A binder for this site faced a mixed chemical problem: hydrophobic side chains on the target's helices lay among charged groups and loops with exposed backbone. Covering the first meant also accommodating the polar groups beside them. The target was an aspartate/tyrosine/aromatic aminotransferase from Brevibacterium, possibly just one domain of it. All structures and binding effects here were predicted by computer, not measured in a lab.

Target sequence: MDAVAVLHDMLTRPFQVCRRVLDGISTDDLNAHLADGTNSIAWLLWHTGREADVQLAALTSAPEVWTEQSFHARLGLPAEGFGLGQSAEEAAGIRIDDPEVLGDYLAAVEDEMTAYLRGLDAADLDDVIDEYDGQPITHGVRLVSIIDDAAQHAGQRRSSGAHSDGMPHVHNPAGASGTGILVPTDRNRARRR

Starting minibinder (63 residues): MTLTAEQLQQIFARQLKRIPRTPEQADSFIRGLYAIARAFYPDEAPKTPEEFRARMEELVAEL

Modelled complex:
Amino acid sequence: MDAVAVLHDMLTRPFQVCRRVLDGISTDDLNAHLADGTNSIAWLLWHTGREADVQLAALTSAPEVWTEQSFHARLGLPAEGFGLGQSAEEAAGIRIDDPEVLGDYLAAVEDEMTAYLRGLDAADLDDVIDEYDGQPITHGVRLVSIIDDAAQHAGQRRSSGAHSDGMPHVHNPAGASGTGILVPTDRNRARRR
Amino acid sequence: MTLTAEQLQQIFARQLKRIPRTPEQADSFIRGLYAIARAFYPDEAPKTPEEFRARMEELVAEL
Repeated sequence: MDAVAVLHDMLTRPFQVCRRVLDGISTDDLNAHLADGTNSIAWLLWHTGREADVQLAALTSAPEVWTEQSFHARLGLPAEGFGLGQSAEEAAGIRIDDPEVLGDYLAAVEDEMTAYLRGLDAADLDDVIDEYDGQPITHGVRLVSIIDDAAQHAGQRRSSGAHSDGMPHVHNPAGASGTGILVPTDRNRARRR
Repeated sequence: MTLTAEQLQQIFARQLKRIPRTPEQADSFIRGLYAIARAFYPDEAPKTPEEFRARMEELVAEL
């Protein structure tokens, strides 16, 4: 299995979790709030899709699925933003009354990421595409970060550094990025633009 | 309304019961659900994936 095939396998896991949470879920359950009283299951799934969509669009210089396919209008949600820097009120306002349309959005994002990965070969992953905090960012590292961020939600809302979230520990032998939700983001390294 | 840890786990058990799956697909899904439970309910949720799986199976059996 080459590196691109590994990335594709890693990509499918968080989207499978999202699809299975959504399948047959009532809107009451979907919009129920988690322990913080602010974020809902709907928020978590919306954020997963939005973060992947935004990052892929930036990587490829293409339009986001969200606006290109009018999912924002179909769901009655903002055209911009993916949860970063939201107030508690803004996060609580993410409400989804149509689980099927949210599921269609997540599928469309996964399809765009899959199509992009299928156009790459392993050599493309070593291309330097950016620089962050004085460190070169390769294509492969960026793709790992996109997939990892799709798996991770709680750390971003608490504004904590990568080492201070309450997530379960993941040791190197465990191969943990396949769980779908939990890996610290590089949020403390991000430059605002 | 704000979910308790038990209420979240009951929602997850309903989703787990509803979906046809292989043992591998069930394990992947349960690990994803475990991650969510740990992130939002660190004091109340089971502390290992194995304990969480056992709790999910118990709740599914009650449905």

The binder began with a loop running along target Ala32 to Ala35. Its first helix met target Asp29, Ile41 and the stretch from Arg20 to Gly24, while its second reached target Val17, Arg20, Val21, Leu34 and Leu44. Mutations always refer to the binder.

In trial 1, swapping in Leu3Arg, Ile19His and Leu33Val left a much weaker predicted binder than the start. Leu3 had rested on target Ala32 and Ile19 on target Arg20, while Leu33 only grazed target Val21. No reliable pose emerged, so the cost of making two nonpolar contacts polar remained a guess.

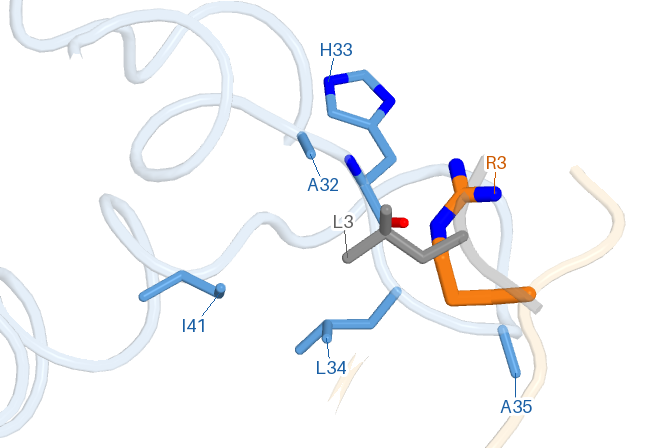
Leu3Arg overlaid on the earlier pose near target Ala32, His33 and Leu34, with the old side chain gray, the new one orange and target residues blue. Each close-up shows one of several predicted models, with close polar atoms joined by dashes; the text follows the consensus of the predictions, so the two can differ.

For trial 2, with Leu8Met, Ala35Trp and Tyr41Val, the computed binding call was sharply down, and the complex was unresolved. Leu8 had covered target Leu34 and Ile41. Valine could not repeat Tyr41's hydrogen bond to the backbone of target Ala35, and tryptophan added bulk where there had been no steady contact.

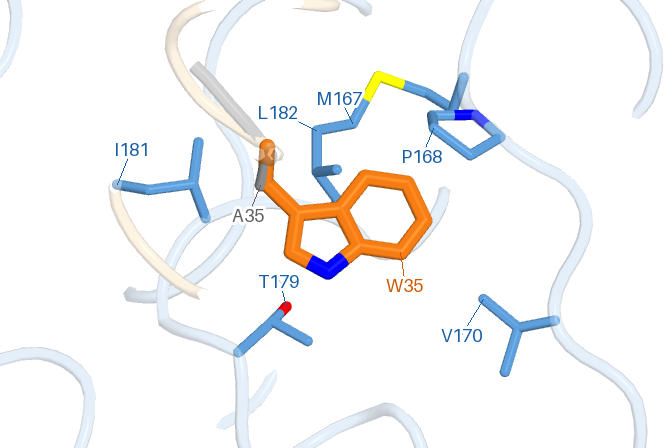
Ala35Trp overlaid on the earlier pose near target Met167, Pro168 and Val170.

Trial 3's Leu3His and Phe29Asp variant was judged far worse in predicted binding, and could not be placed with confidence. Phe29 had lain across target Val17, Arg20 and Val21. Aspartate might pair with arginine, but would cover two valines poorly; the histidine beside target Ala32 may also have contributed.

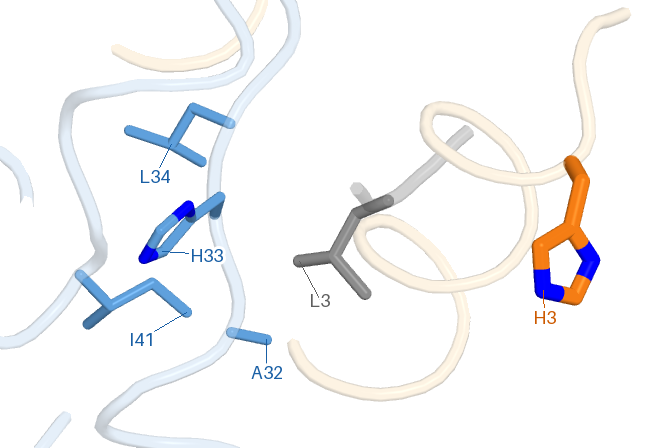
Leu3His overlaid on the earlier pose near target Ala32, His33 and Leu34.

Introducing Leu3Phe and Arg18Ile in trial 4 greatly weakened modelled binding. Leu3's contact with target Ala32 and Arg18's with target Gly24 gave way to an uncertain pose. Isoleucine perhaps suited that exposed loop less than a long polar side chain.

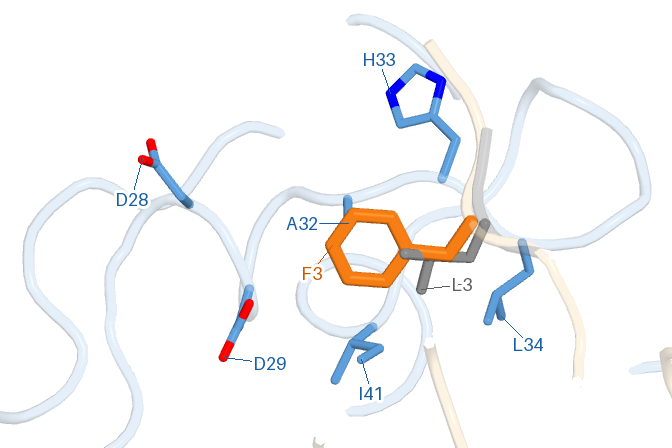
Leu3Phe overlaid on the earlier pose near target Asp28, Asp29 and Ala32.

With Phe29Leu and Tyr41Asp in trial 5, predicted binding fell steeply, leaving no dependable pose. Leucine offered target Val17 and Val21 less surface, while aspartate put a charge where tyrosine had covered target Leu34. The starting design stayed.

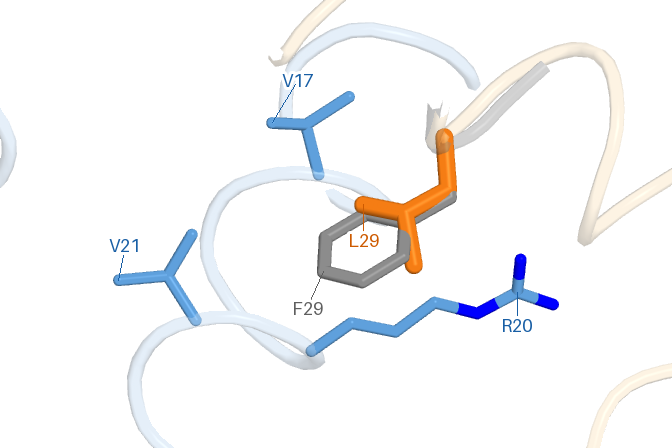
Phe29Leu overlaid on the earlier pose near target Val17, Arg20 and Val21.

Trial 6, Ile19Asn with Ala39Gln, was judged better in predicted binding. Where Ile19 had leaned on target Arg20, Asn19 hydrogen-bonded to target Asp23. Gln39 reached target Gln156, whereas alanine had made no steady contact. Both amides plausibly suited these polar surroundings, even though binder Arg21 now sat near the like-charged target Arg20. Both mutations were carried forward.

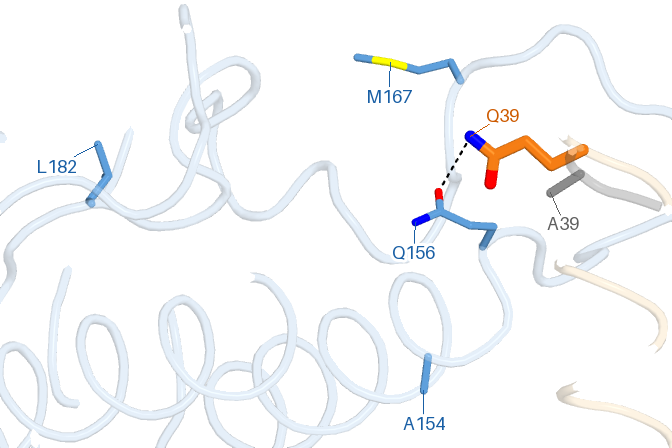
Ala39Gln with target Ala154, Gln156, Met167 and Leu182.

Swapping in Ile36Met, Phe40Leu and Tyr41Met in trial 7 gave a stronger predicted binder than the best design so far. Ile36 had touched only target Leu44; in a shifted pose, Met36 reached target Cys18, Val21, Leu44, Leu45 and Ala154. Leu40 gave up phenylalanine's contacts with target Leu34 and Asp36 but gained target Ile41. Met41 lost tyrosine's hydrogen bond and only brushed target Leu34.

Methionine's long, unbranched chain probably let position 36 reach further into the hydrophobic patch, although no mutation was tested alone. All three were kept.

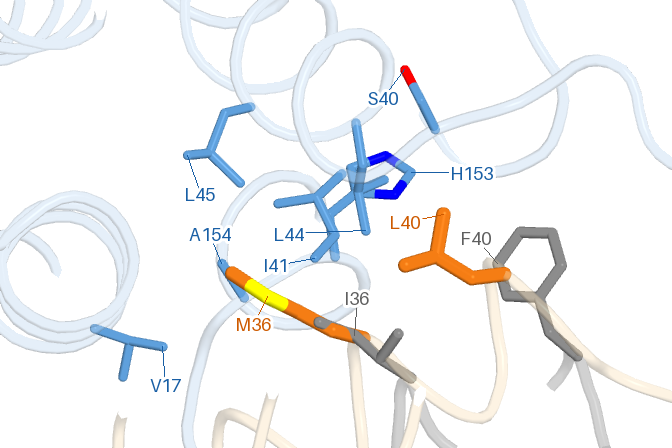
Phe40Leu and Ile36Met with target Ile41, Leu44, Leu45 and Ala154.

For Arg14Gln, Gly32Ala and Leu40Val in trial 8, the binding forecast was far poorer, with no trustworthy pose. Glutamine could not keep Arg14's salt bridge to target Asp29. Valine shortened the side chain covering target Ile41 and Leu44, and alanine added a methyl where Gly32 had skimmed target Val17, Ala154 and Gly155.

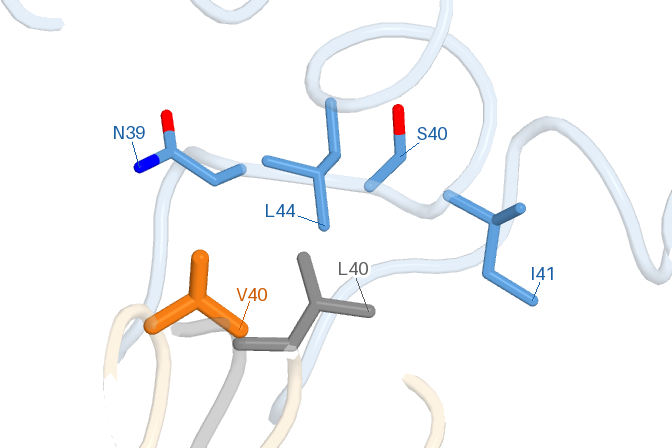
Leu40Val overlaid on the earlier pose near target Asn39, Ile41 and Leu44.

Trial 9's Phe12Gln, Phe29Tyr and Leu40Met variant came out far worse in computed binding. Phe12 and Leu40 had both touched target Ile41, and Phe29 the target's Val17 and Val21. Adding an amide and a hydroxyl at nonpolar contacts may have hurt, but the pose was too uncertain to tell.

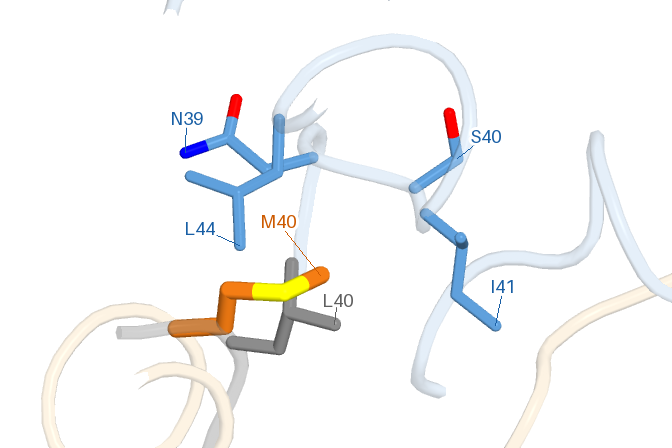
Leu40Met overlaid on the earlier pose near target Ser40, Ile41 and Leu44.

Asp27Leu and Gln39Pro, in trial 10, left a much weaker predicted binder that lacked a clear pose. Asp27 had made no steady contact, but Gln39 by then touched target Leu44 and hydrogen-bonded to target His153. Proline lacked that amide and probably distorted the binder's second helix.

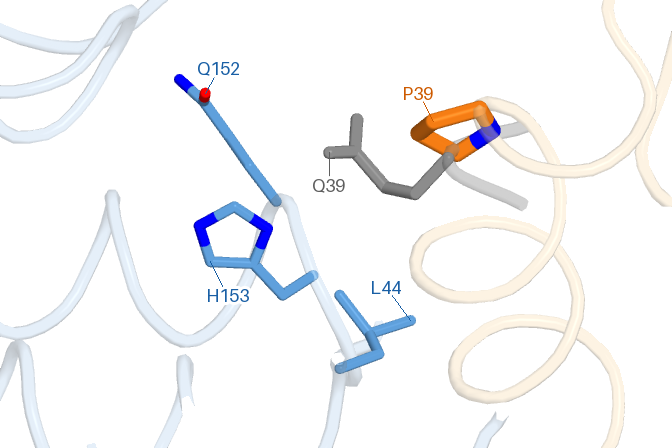
Gln39Pro overlaid on the earlier pose near target Leu44, Gln152 and His153.

In trial 11, with Met36Leu, Gln39Ala and Leu40Phe, the predicted binding call dropped heavily. Leu36 touched only target His153, abandoning methionine's hydrophobic contacts, and Ala39 lost the hydrogen bond to that histidine. Phe40 regained target Leu34, but binder Phe12 left target Ile41. The larger ring apparently could not make up for those losses.

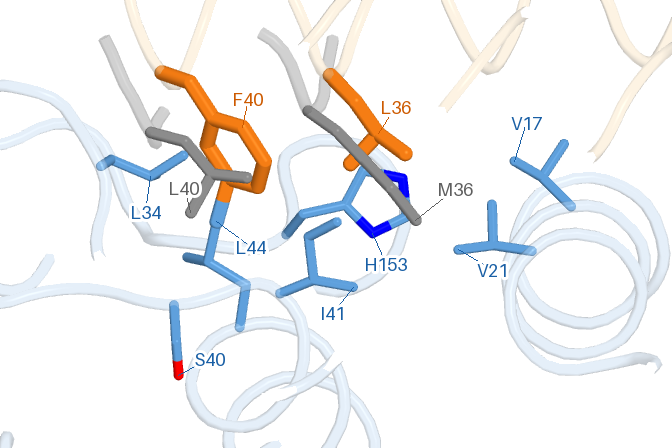
Met36Leu and Leu40Phe with target Val21, Leu34, Ile41, Leu44 and His153.

Trial 12, combining Thr2Ile, Asn19Pro and Met36Ile, was rated far worse in modelled binding. Ile2 kept threonine's contact with target Ala35, but Pro19 loosened the one with target Arg20, and binder Arg18 left target Gly24 as the pose moved. Ile36 retained only target Leu44, again suggesting that a branched side chain fell short there.

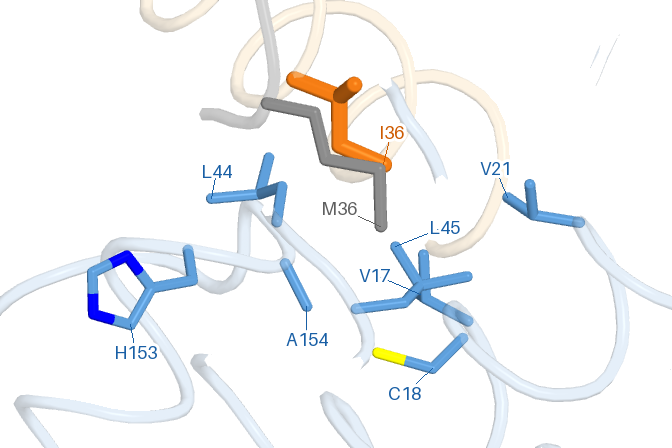
Met36Ile with target Cys18, Val21, Leu44, Leu45 and Ala154.

Putting in Phe12Trp, Gln15Val and Ala35Asn in trial 13 greatly weakened predicted binding and left the pose undetermined. Gln15 had hydrogen-bonded to the backbone of target Arg20, Val21 and Asp23, which valine's side chain could not do. The other mutations added bulk beside target Ile41 and the stretch from Ala151 to Gly155.

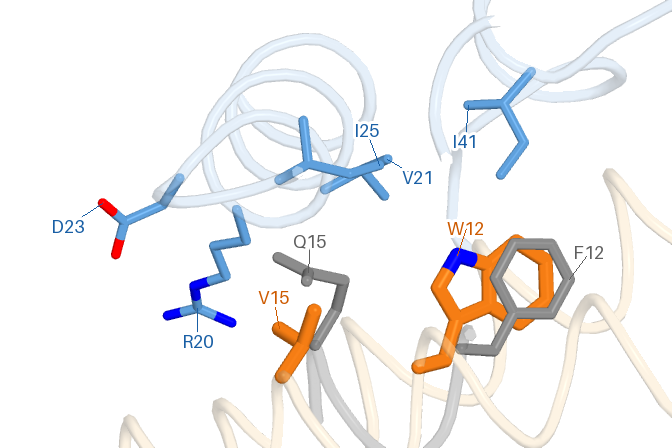
Gln15Val and Phe12Trp overlaid on the earlier pose near target Arg20, Val21, Asp23 and Ile41.

For trial 14, with Met1Phe, Ile11Phe and Leu40Met, computed binding was sharply lower, and no convincing complex formed. Met1 had touched target Ala32, Ile11 target Asp29, and Leu40 the target's Ile41 and Leu44. The rings may have crowded the site, though the old contacts did not explain the result.

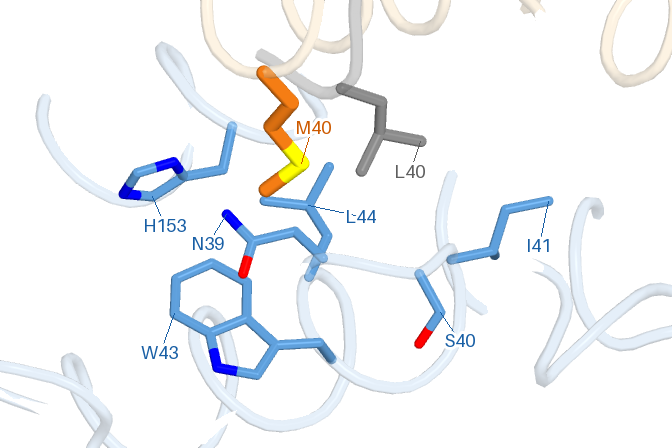
Leu40Met overlaid on the earlier pose near target Ile41, Trp43 and Leu44.

The Ala26Ile, Met36Ile and Gln39Ala variant of trial 15 was judged worse in predicted binding. Position 26 stayed clear of the target. Ile36 held target Leu44 and Ala154 but lost Cys18, Val21 and Leu45, while Ala39 kept target Leu44 without the hydrogen bond to His153. Shorter reach at both positions probably outweighed new contacts from binder Leu3 and Leu40 to target Leu34.

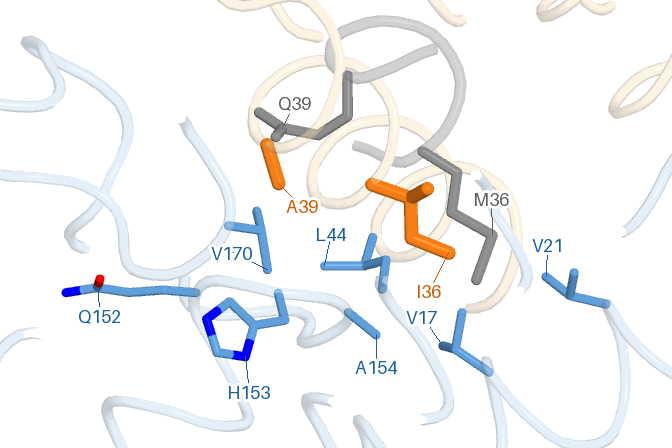
Met36Ile and Gln39Ala with target Val21, Leu44, His153 and Ala154.

Swapping in Leu3Tyr, Leu8Val and Arg31Ser in trial 16 produced a stronger predicted binder. Tyr3 kept leucine's contact with target Ala32 and its backbone pairing with target His33, and added hydrogen bonds to target Asp29 and the backbone of Asp28. Val8 largely withdrew from target Leu34 and Ile41, while binder Thr2 and Ile11, respectively, picked up those residues. Ser31 gave up arginine's contact with target Gln156.

A hydroxyl at the end of a rigid ring plausibly suited this acidic edge. Arginine, histidine and phenylalanine lacked that arrangement, but each had come with other mutations, as tyrosine did. All three mutations were carried forward.

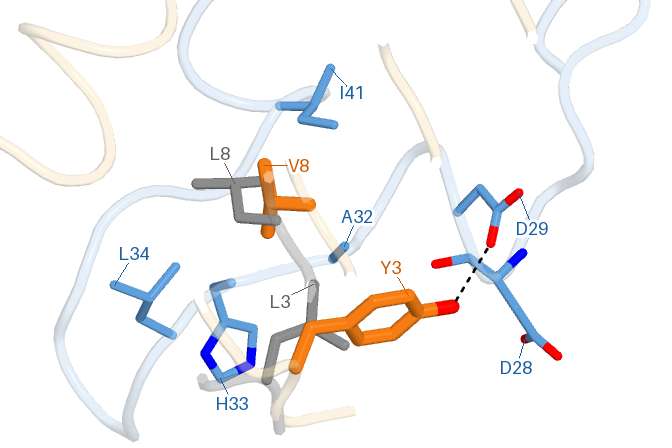
Leu3Tyr and Leu8Val with target Asp28, Asp29, Ala32, Leu34 and Ile41.

With Gln15Lys, Phe29Tyr and Met36Asp in trial 17, the binding prediction fell far below the best design so far, and gave no credible pose. Aspartate put a charge where methionine had met target Val21, Leu44 and Leu45. Lysine replaced the amide bonded to the target backbone, and tyrosine added polarity near target Val17.

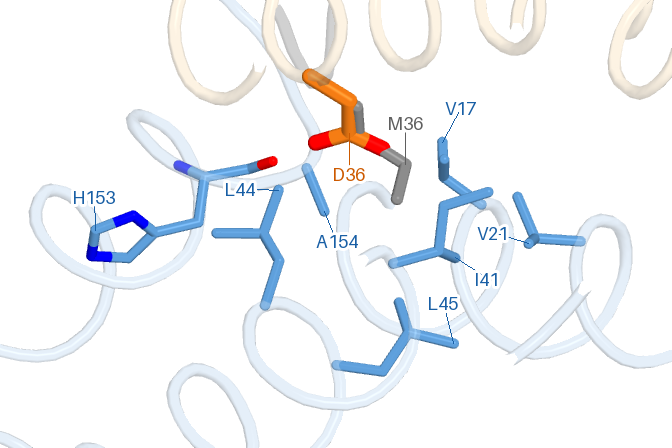
Met36Asp overlaid on the earlier pose near target Val21, Leu44 and Leu45.

Trial 18's Gln15Glu and Phe29Trp variant was judged far worse in computed binding, without a settled pose. Glutamate kept glutamine's shape but could not donate hydrogen bonds to backbone carbonyls, and brought negative charge near target Asp23. Tryptophan may have been too large for phenylalanine's place on target Val17, Arg20 and Val21.

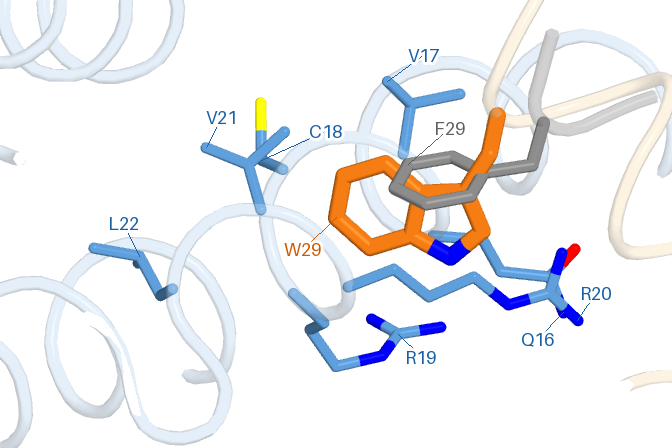
Phe29Trp overlaid on the earlier pose near target Val17, Arg20 and Val21.

The best design overall came from trial 16, with a confidently modelled interface and far better predicted binding than the start. It carried Leu3Tyr, Leu8Val, Ile19Asn, Arg31Ser, Ile36Met, Ala39Gln, Phe40Leu and Tyr41Met.

Final sequence: MTYTAEQVQQIFARQLKRNPRTPEQADSFISGLYAMARQLMPDEAPKTPEEFRARMEELVAEL

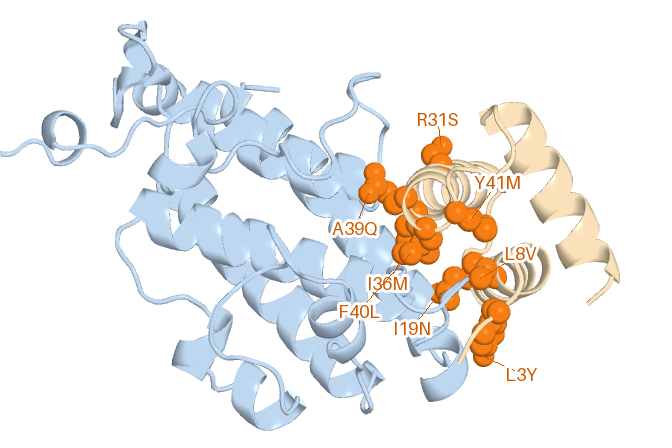
The final complex, with the target pale blue, the binder pale orange and side chains that differ from the start as orange spheres.

The predictions favored a hydrophobic center with closely matched shapes: binder Phe29 over target Val17 and Val21, a long, flexible Met36 reaching target Val21, Leu44, Leu45 and Ala154, and Leu40 against target Ile41 and Leu44. Gln39 extended that surface to target His153.

Around the center, they favored specific polar partners: binder Tyr3 and Arg14 for target Asp29, Gln15 donating to the target backbone around Val21, and Arg18 and Asn19 at target Asp23. The binder's opening loop kept its backbone paired with target His33.

Since mutations always came in groups, the things to avoid were inferences. The predictions went against charge in the hydrophobic center, branched replacements for Met36, proline within the second helix, and every tested substitute for Gln15 or Phe29.